Mutating a minibinder against the head-to-tail connector complex protein

The target is the head-to-tail connector complex protein: MRITWVIEDHGSDEATAETADGAAEALAAGVRQAYRDYDTATVAHVMLNVVAPLRMQLVTDGRFEVERGRTWEARIGGIFVTLSPN

The binder starts as: MRRRRRRRRRRREEERLRAEFVLLFLFYLDRFLSNFEKWEKRGLDDKDIFRAFRDAVRFFIEIFFDN

The two are predicted to dock like this:
């Protein structure tokens, strides 16, 4: 499966994963990398308020849709995520 | 004096992060419980739902302790 994330005013990136859990890990790593030059409180806020809820949706609703061959999308706090079967 | 202000500010930031973490965790727990039946009805296995919650908790702990 393929995960793409778009961060408002920052850019986009993508990764491939075998599982929704792997895609959630890639999202977290990608967002940490994008915010690497920000202060600790800002990074913690984004990871807890935006990335964590996206990860939860990814491994539940996202996994369900992609296992059935459909694309799944979600947007929280300026981060837009797409999960696709390929 | 300056050292004391920096130390006090760092402690207050850590206390704020801990309070924010607890509020967010309780928020996620509430949302998880509210969505549990929906996910079961949709056909997700209970083990997968609980694993998602466990991994969310682990993620929250990692953020808190890594910062």
């Amino acid at each position: 499966m393929r995960i793409t994330w778009v961060i408002e005013d920052h850019g986009s990136d993508e990764a491939t994963a075998e599982t929704a859990d792997g895609a959630a890990e890639a999202l977290a790593a990608g967002v940490r990398q994008a915010y690497r030059d920000y202060d600790t409180a800002t990074v913690a806020h984004v990871m807890l308020n935006v990335v964590a809820p996206l990860r939860m949706q990814l491994v539940t609703d996202g996994r369900f849709e992609v296992e059935r061959g459909r694309t799944w999308e979600a947007r929280i706090g300026g981060i837009f995520v797409t999960l696709s079967p390929n | 004096m300056r050292r004391r202000r920096r130390r006090r500010r760092r402690r207050r930031e850590e206390e704020r992060l801990r309070a924010e973490f607890v509020l967010l965790f309780l928020f996620y727990l509430d949302r998880f419980l509210s969505n549990f039946e929906k996910w079961e009805k949709r056909g997700l296995d209970d083990k997968d739902i609980f694993r998602a919650f466990r991994d969310a908790v682990r993620f929250f702990i990692e953020i808190f302790f890594d910062n």

Every structure and outcome here is a computed prediction, with no measured affinity behind it.

Q: What happens when the binder has aspartate in place of Phe21, tyrosine in place of Trp39 and tryptophan in place of Phe60?

A: The result is a predicted loss, so the starting design remains the parent sequence. There, Trp39 lies against target Met56 and Thr60 and hydrogen-bonds to Asp61, Phe60 meets target Leu48, and Phe21 has no steady partner. The mutant cannot be placed reliably, and no mutation can be singled out.

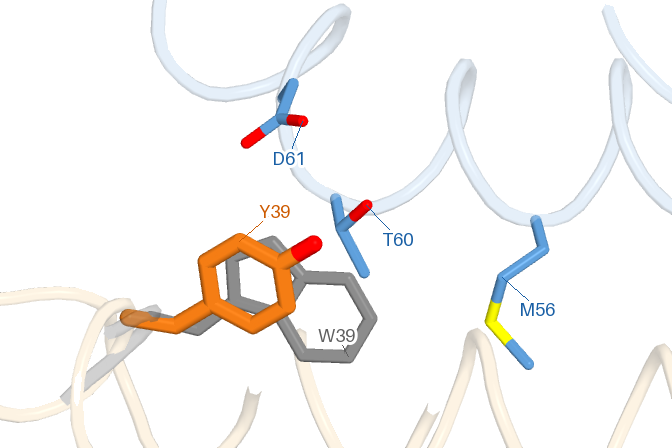
Tyrosine (orange) in place of Trp39 (gray), overlaid on the parent's pose, near target Met56, Thr60 and Asp61 (blue). Here and below, any dashes link polar atoms that lie close in one sampled model; the discussion ignores those that don't recur across predictions.

Q: How does the binder fare with serine in place of Leu24 and aspartate in place of Glu62?

A: It makes a large predicted gain and becomes the parent sequence. On the first helix, Leu24 rests against target Leu48 and Asn49, whereas serine hydrogen-bonds to Asn49, whose amide may prefer a polar partner. Binder Tyr28 also reaches target Met56. Position 62 has no lasting contact either way, though its contribution cannot be separated.

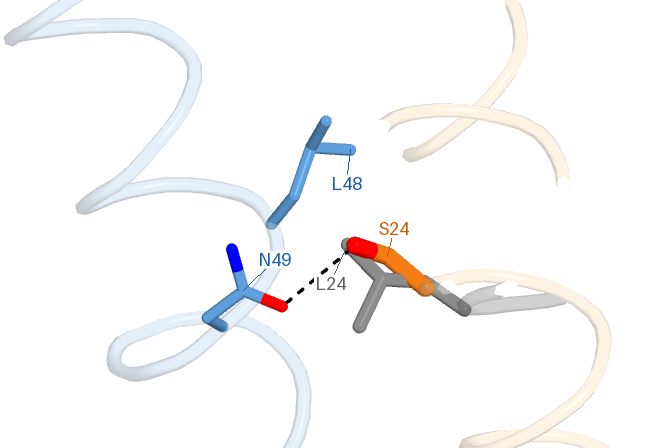
Serine in place of Leu24, beside target Leu48 and Asn49.

Q: What about tyrosine in place of Phe59, aspartate in place of Phe60 and glutamine in place of Ile63, on the binder's second helix?

A: A large predicted loss follows. The original residues cover a mostly nonpolar target patch of Met47, Leu48, Val51, Ala52 and Arg55. The mutant has no dependable pose, plausibly because polar groups are costly to bury there.

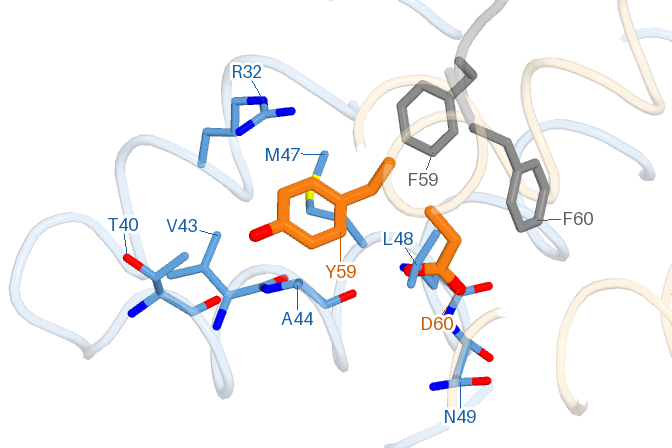
Tyrosine in place of Phe59 and aspartate in place of Phe60, overlaid on the parent's pose, near target Met47 and Leu48.

Q: What comes of alanine in place of Glu20 and tyrosine in place of Arg42, on the binder's first helix?

A: The pair brings a large predicted loss. Glu20 hydrogen-bonds to target His45 and Asn49, while Arg42 forms a salt bridge with target Asp61 and leans on Phe64. The mutant's placement is uncertain, leaving the cause unresolved.

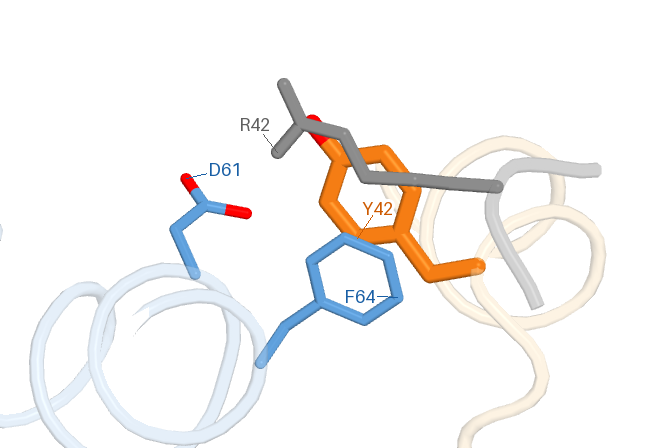
Tyrosine in place of Arg42, with target Asp61 and Phe64.

Q: What if the binder carries tyrosine in place of Phe32 and tryptophan in place of Asp48?

A: The predicted loss is large. Phe32 touches target Met56, and Asp48 pairs with the charge of target Arg63. A hydroxyl beside methionine or a bulky ring replacing that salt bridge could be responsible, but there is no reliable pose to check.

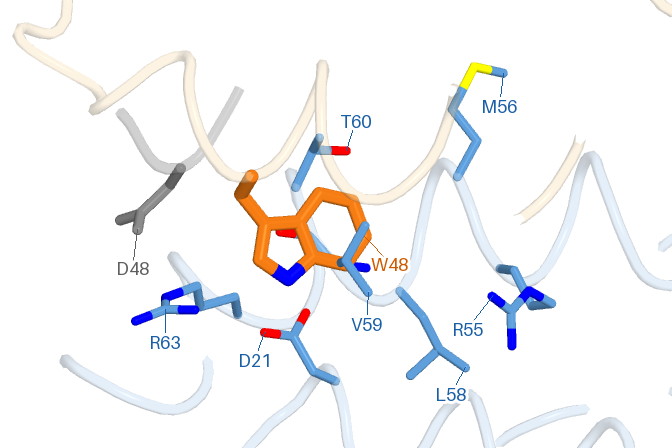
Tryptophan in place of Asp48, overlaid on the parent's pose, near target Val59, Thr60 and Arg63.

Q: What does valine in place of binder Asp48 do alone?

A: It gives a predicted loss. Valine still touches target Arg63 but cannot form the salt bridge. That attraction seems to outweigh any repulsion between aspartate and nearby target Glu67.

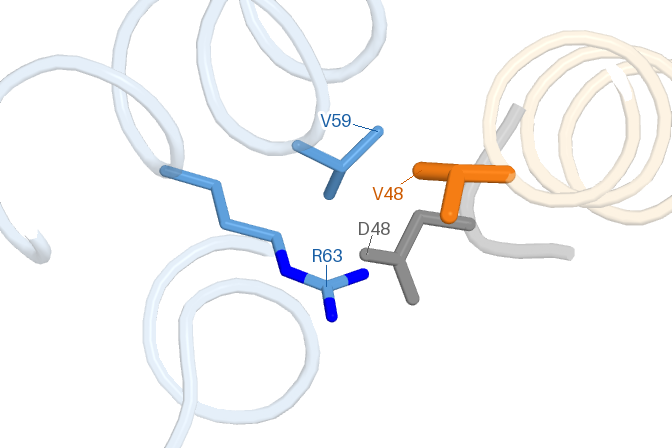
Valine in place of Asp48, beside target Val59 and Arg63.

Q: How does the binder respond to tyrosine in place of Arg42, valine in place of Ala52 and valine in place of Ile63?

A: With a predicted gain, and all three enter the parent sequence. Tyr42 lies against target Asp61 and Phe64, while binder Lys38 takes over the salt bridge to Asp61. Val52 settles against target Val59 and Thr60, which alanine only grazes. Val63 keeps target Met47 and Leu48 and adds Ala44. Closer packing may explain the gain, but no single mutation can claim it.

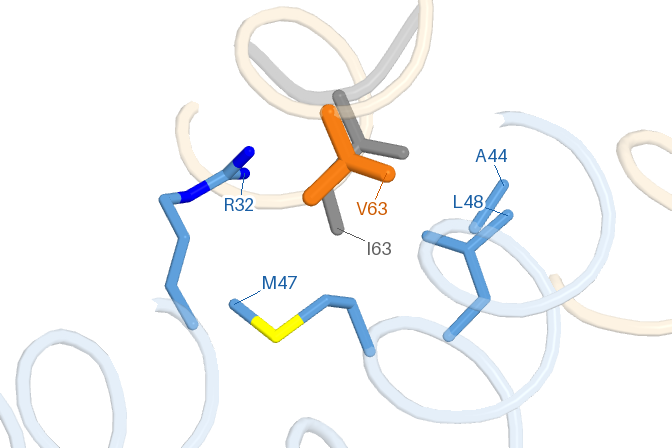
Valine in place of Ile63, near target Ala44, Met47 and Leu48.

Q: What follows from isoleucine in place of Leu17, alanine in place of Glu20 and tyrosine in place of Trp39 in the binder?

A: This mutant shows a predicted loss. Ile17 meets target Ala41 more fully than leucine does, but Ala20 gives up the hydrogen bonds to target His45 and Asn49. Tyr39 loses target Met56 and the hydrogen bond to Thr60. These sacrifices probably outweigh the added packing.

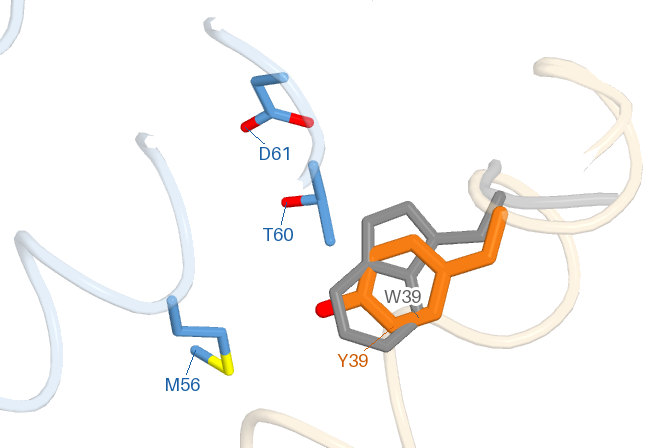
Tyrosine in place of Trp39, with target Met56, Thr60 and Asp61.

Q: What is the effect of histidine in place of binder Phe60?

A: A loss is predicted. Phenylalanine spans target Leu48 and Ala52, while histidine reaches only Leu48. A smaller, more polar ring appears less suited to these hydrocarbon side chains.

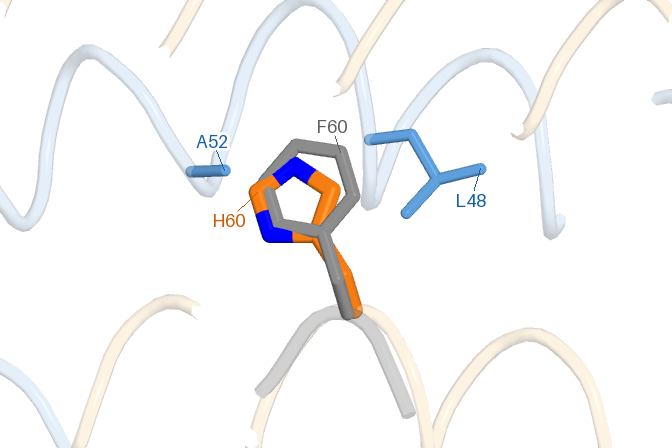
Histidine in place of Phe60, beside target Leu48 and Ala52.

Q: What about tyrosine in place of Leu44, in the loop between the binder's helices?

A: It yields a predicted gain and joins the parent sequence. Leucine touches only target Thr60. Tyrosine keeps that contact, adds target Arg63, and hydrogen-bonds to the backbone of Thr60 and Phe64. Binder Tyr42 also gains a hydrogen bond to target Asp61. A ring tipped with a hydroxyl likely helps by supplying both packing and polar anchoring.

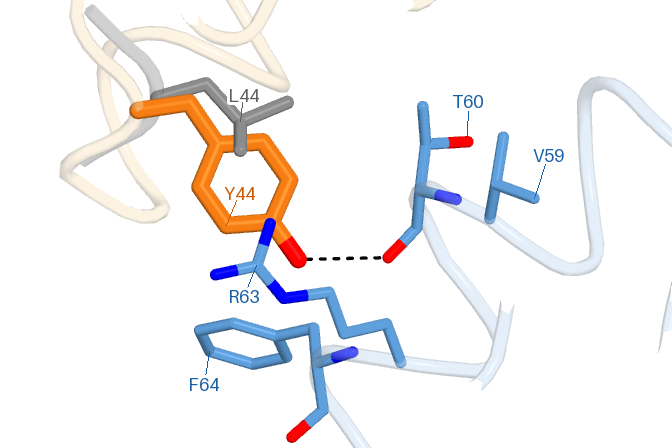
Tyrosine in place of Leu44, near target Thr60, Arg63 and Phe64.

Q: What happens now with arginine in place of binder Tyr42?

A: The reversal causes a large predicted loss. Arginine trades tyrosine's packing and hydrogen bond at target Asp61 for a salt bridge, and still touches Phe64. However, binder Tyr44 loses its bond to the target's Phe64 backbone, suggesting that the tyrosines cooperate. The earlier loss with Tyr42 involves a different parent sequence and the removal of Glu20.

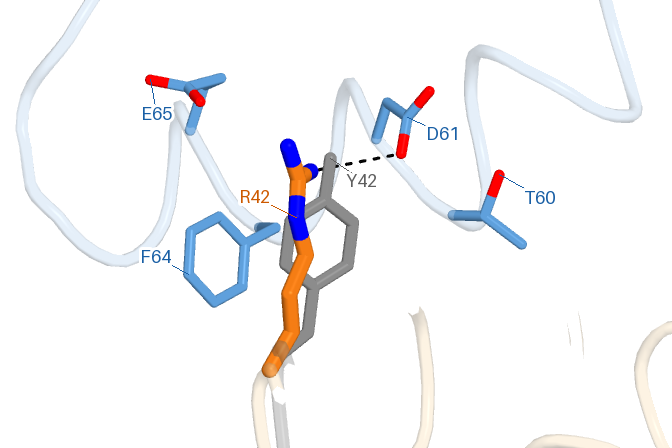
Arginine in place of Tyr42, with target Asp61, Phe64 and Glu65.

Q: How does tyrosine in place of binder Trp39 fare by itself?

A: It produces a large predicted loss. Tryptophan covers target Met56 and Thr60 and hydrogen-bonds to Thr60 and Asp61. The mutant cannot be positioned with confidence, but tyrosine's single ring presumably cannot do all of this at once.

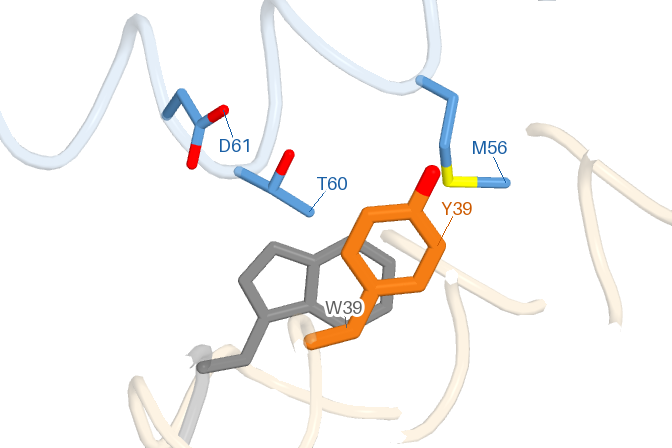
Tyrosine in place of Trp39, beside target Met56, Thr60 and Asp61.

Q: What if the binder combines tyrosine in place of Trp39 with histidine in place of Phe60?

A: Together they give a predicted loss. Tyr39 keeps only its packing against target Thr60, His60 keeps only target Leu48, and binder Ser24 loses its bond to target Asn49. The contacts do not explain why the loss is milder than with Tyr39 alone.

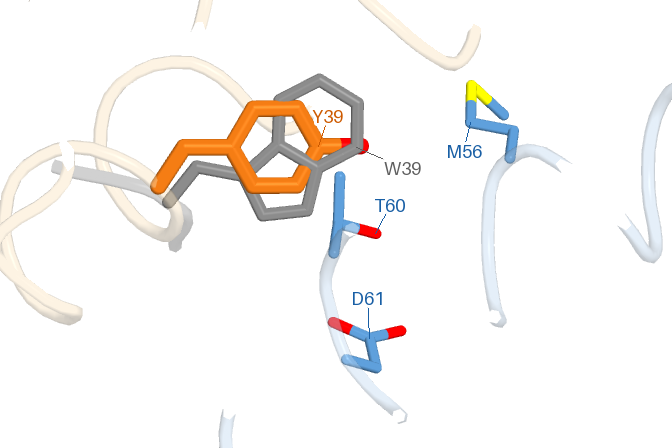
Tyrosine in place of Trp39, near target Met56, Thr60 and Asp61.

Q: What does glutamine in place of Tyr28 do on the binder's first helix?

A: It leads to a large predicted loss. Tyrosine lies across target Ala52 and Met56, whereas glutamine touches Pro53 instead. A flexible amide is probably a poor substitute for a broad ring on this nonpolar surface.

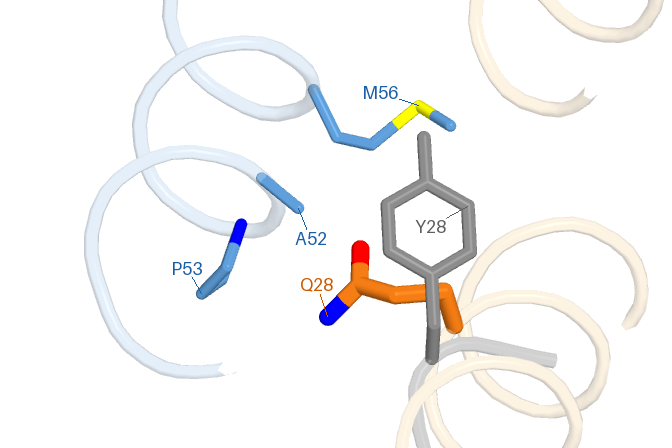
Glutamine in place of Tyr28, with target Ala52, Pro53 and Met56.

Q: How about a binder with phenylalanine in place of Tyr28, isoleucine in place of Arg31 and tyrosine in place of Trp39?

A: Here the predicted loss is large, and no trustworthy pose emerges. All three original residues meet target Met56, Arg31 only faintly. Since Tyr39 alone gives a large loss, this mutant says little about the other two mutations.

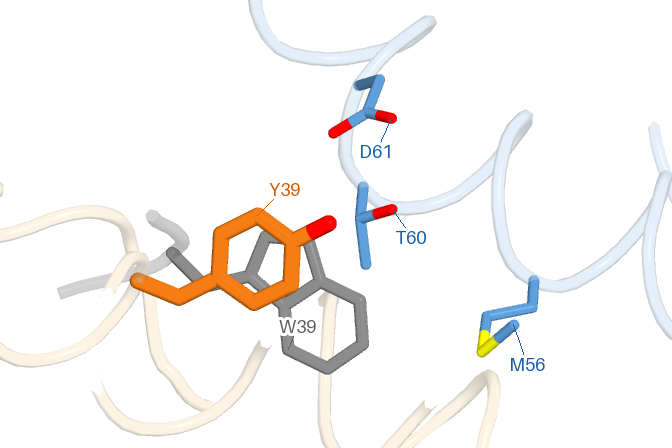
Tyrosine in place of Trp39, overlaid on the parent's pose, near target Met56, Thr60 and Asp61.

Q: What results from isoleucine in place of Ala56, on the binder's second helix?

A: The outcome is a large predicted loss. Alanine has no consistent target contact, and isoleucine merely brushes target Ala52, Arg55 and Met56. The contacts offer no clear cause, though the extra bulk may disturb neighbouring side chains.

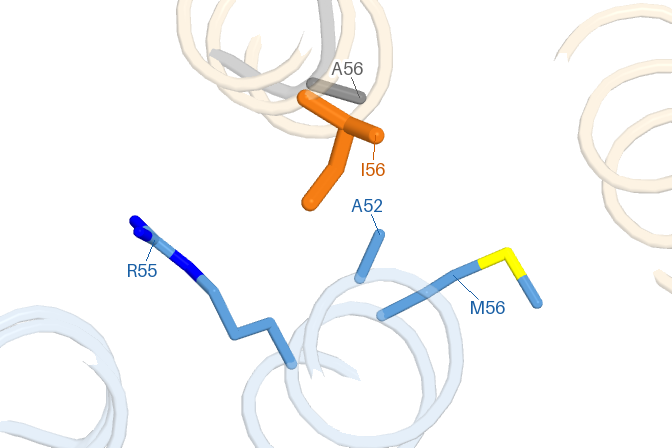
Isoleucine in place of Ala56, near target Ala52, Arg55 and Met56.

Q: What do glutamine in place of Tyr28 and isoleucine in place of Arg31 do to the binder?

A: They bring a large predicted loss. Gln28 touches target Ala52 and Pro53 but misses Met56, which Ile31, like arginine, only skims. Binder Glu13 also comes near the like charge of target Asp39. Both Gln28 mutants lose this position's contact with Met56, making that a likely cause.

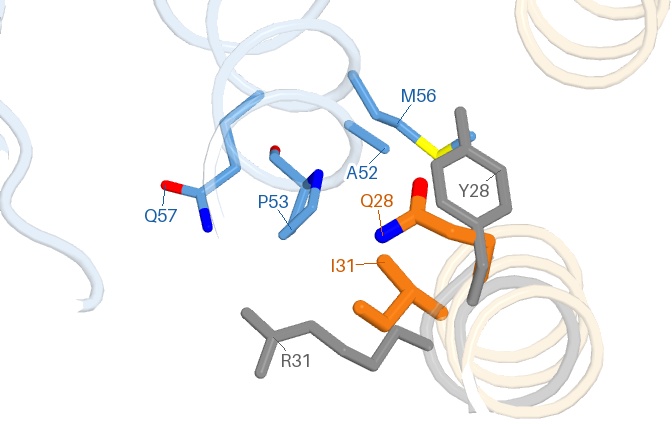
Glutamine in place of Tyr28 and isoleucine in place of Arg31, with target Ala52, Pro53 and Met56.

The best design overall, a large predicted gain over the start, has a confidently modelled interface and carries Ser24, Tyr42, Tyr44, Val52, Asp62 and Val63: MRRRRRRRRRRREEERLRAEFVLSFLFYLDRFLSNFEKWEKYGYDDKDIFRVFRDAVRFFIDVFFDN

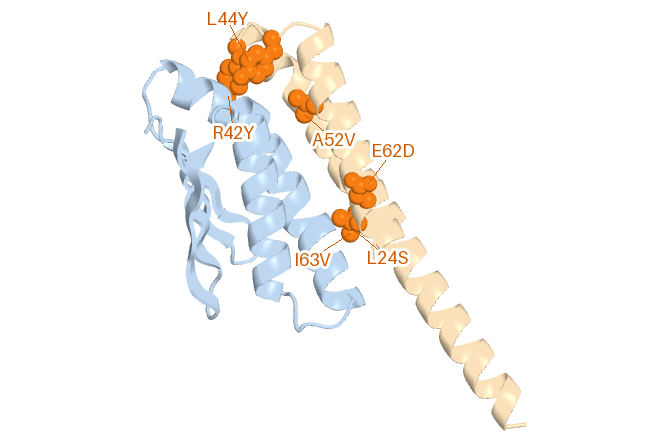
The whole final complex, with the target pale blue, the binder pale orange and the changed side chains as orange spheres.

The predictions favor a binder that covers this target's nonpolar helical surface with aromatic rings. Binder Tyr28, Phe32 and Trp39 gather around target Met56, while binder Phe59 and Phe60 cover target Met47, Leu48, Val51 and Ala52. Valines at binder positions 52 and 63 extend this packing, though neither is tested alone.

Polar anchors are favored at both ends. At one, binder Glu20 hydrogen-bonds to target His45 and Asn49, and binder Ser24 also bonds to Asn49. At the other, binder Trp39, Tyr42 and Tyr44 combine packing with hydrogen bonds around target Thr60, Asp61 and Phe64, and binder Lys38 supplies a salt bridge.

In the binder, the predictions disfavor shrinking Trp39 to tyrosine, putting glutamine at 28 or polar residues at 60, and enlarging Ala56 to isoleucine. They also favor keeping aspartate over valine at 48 and, with Tyr44 present, tyrosine over arginine at 42.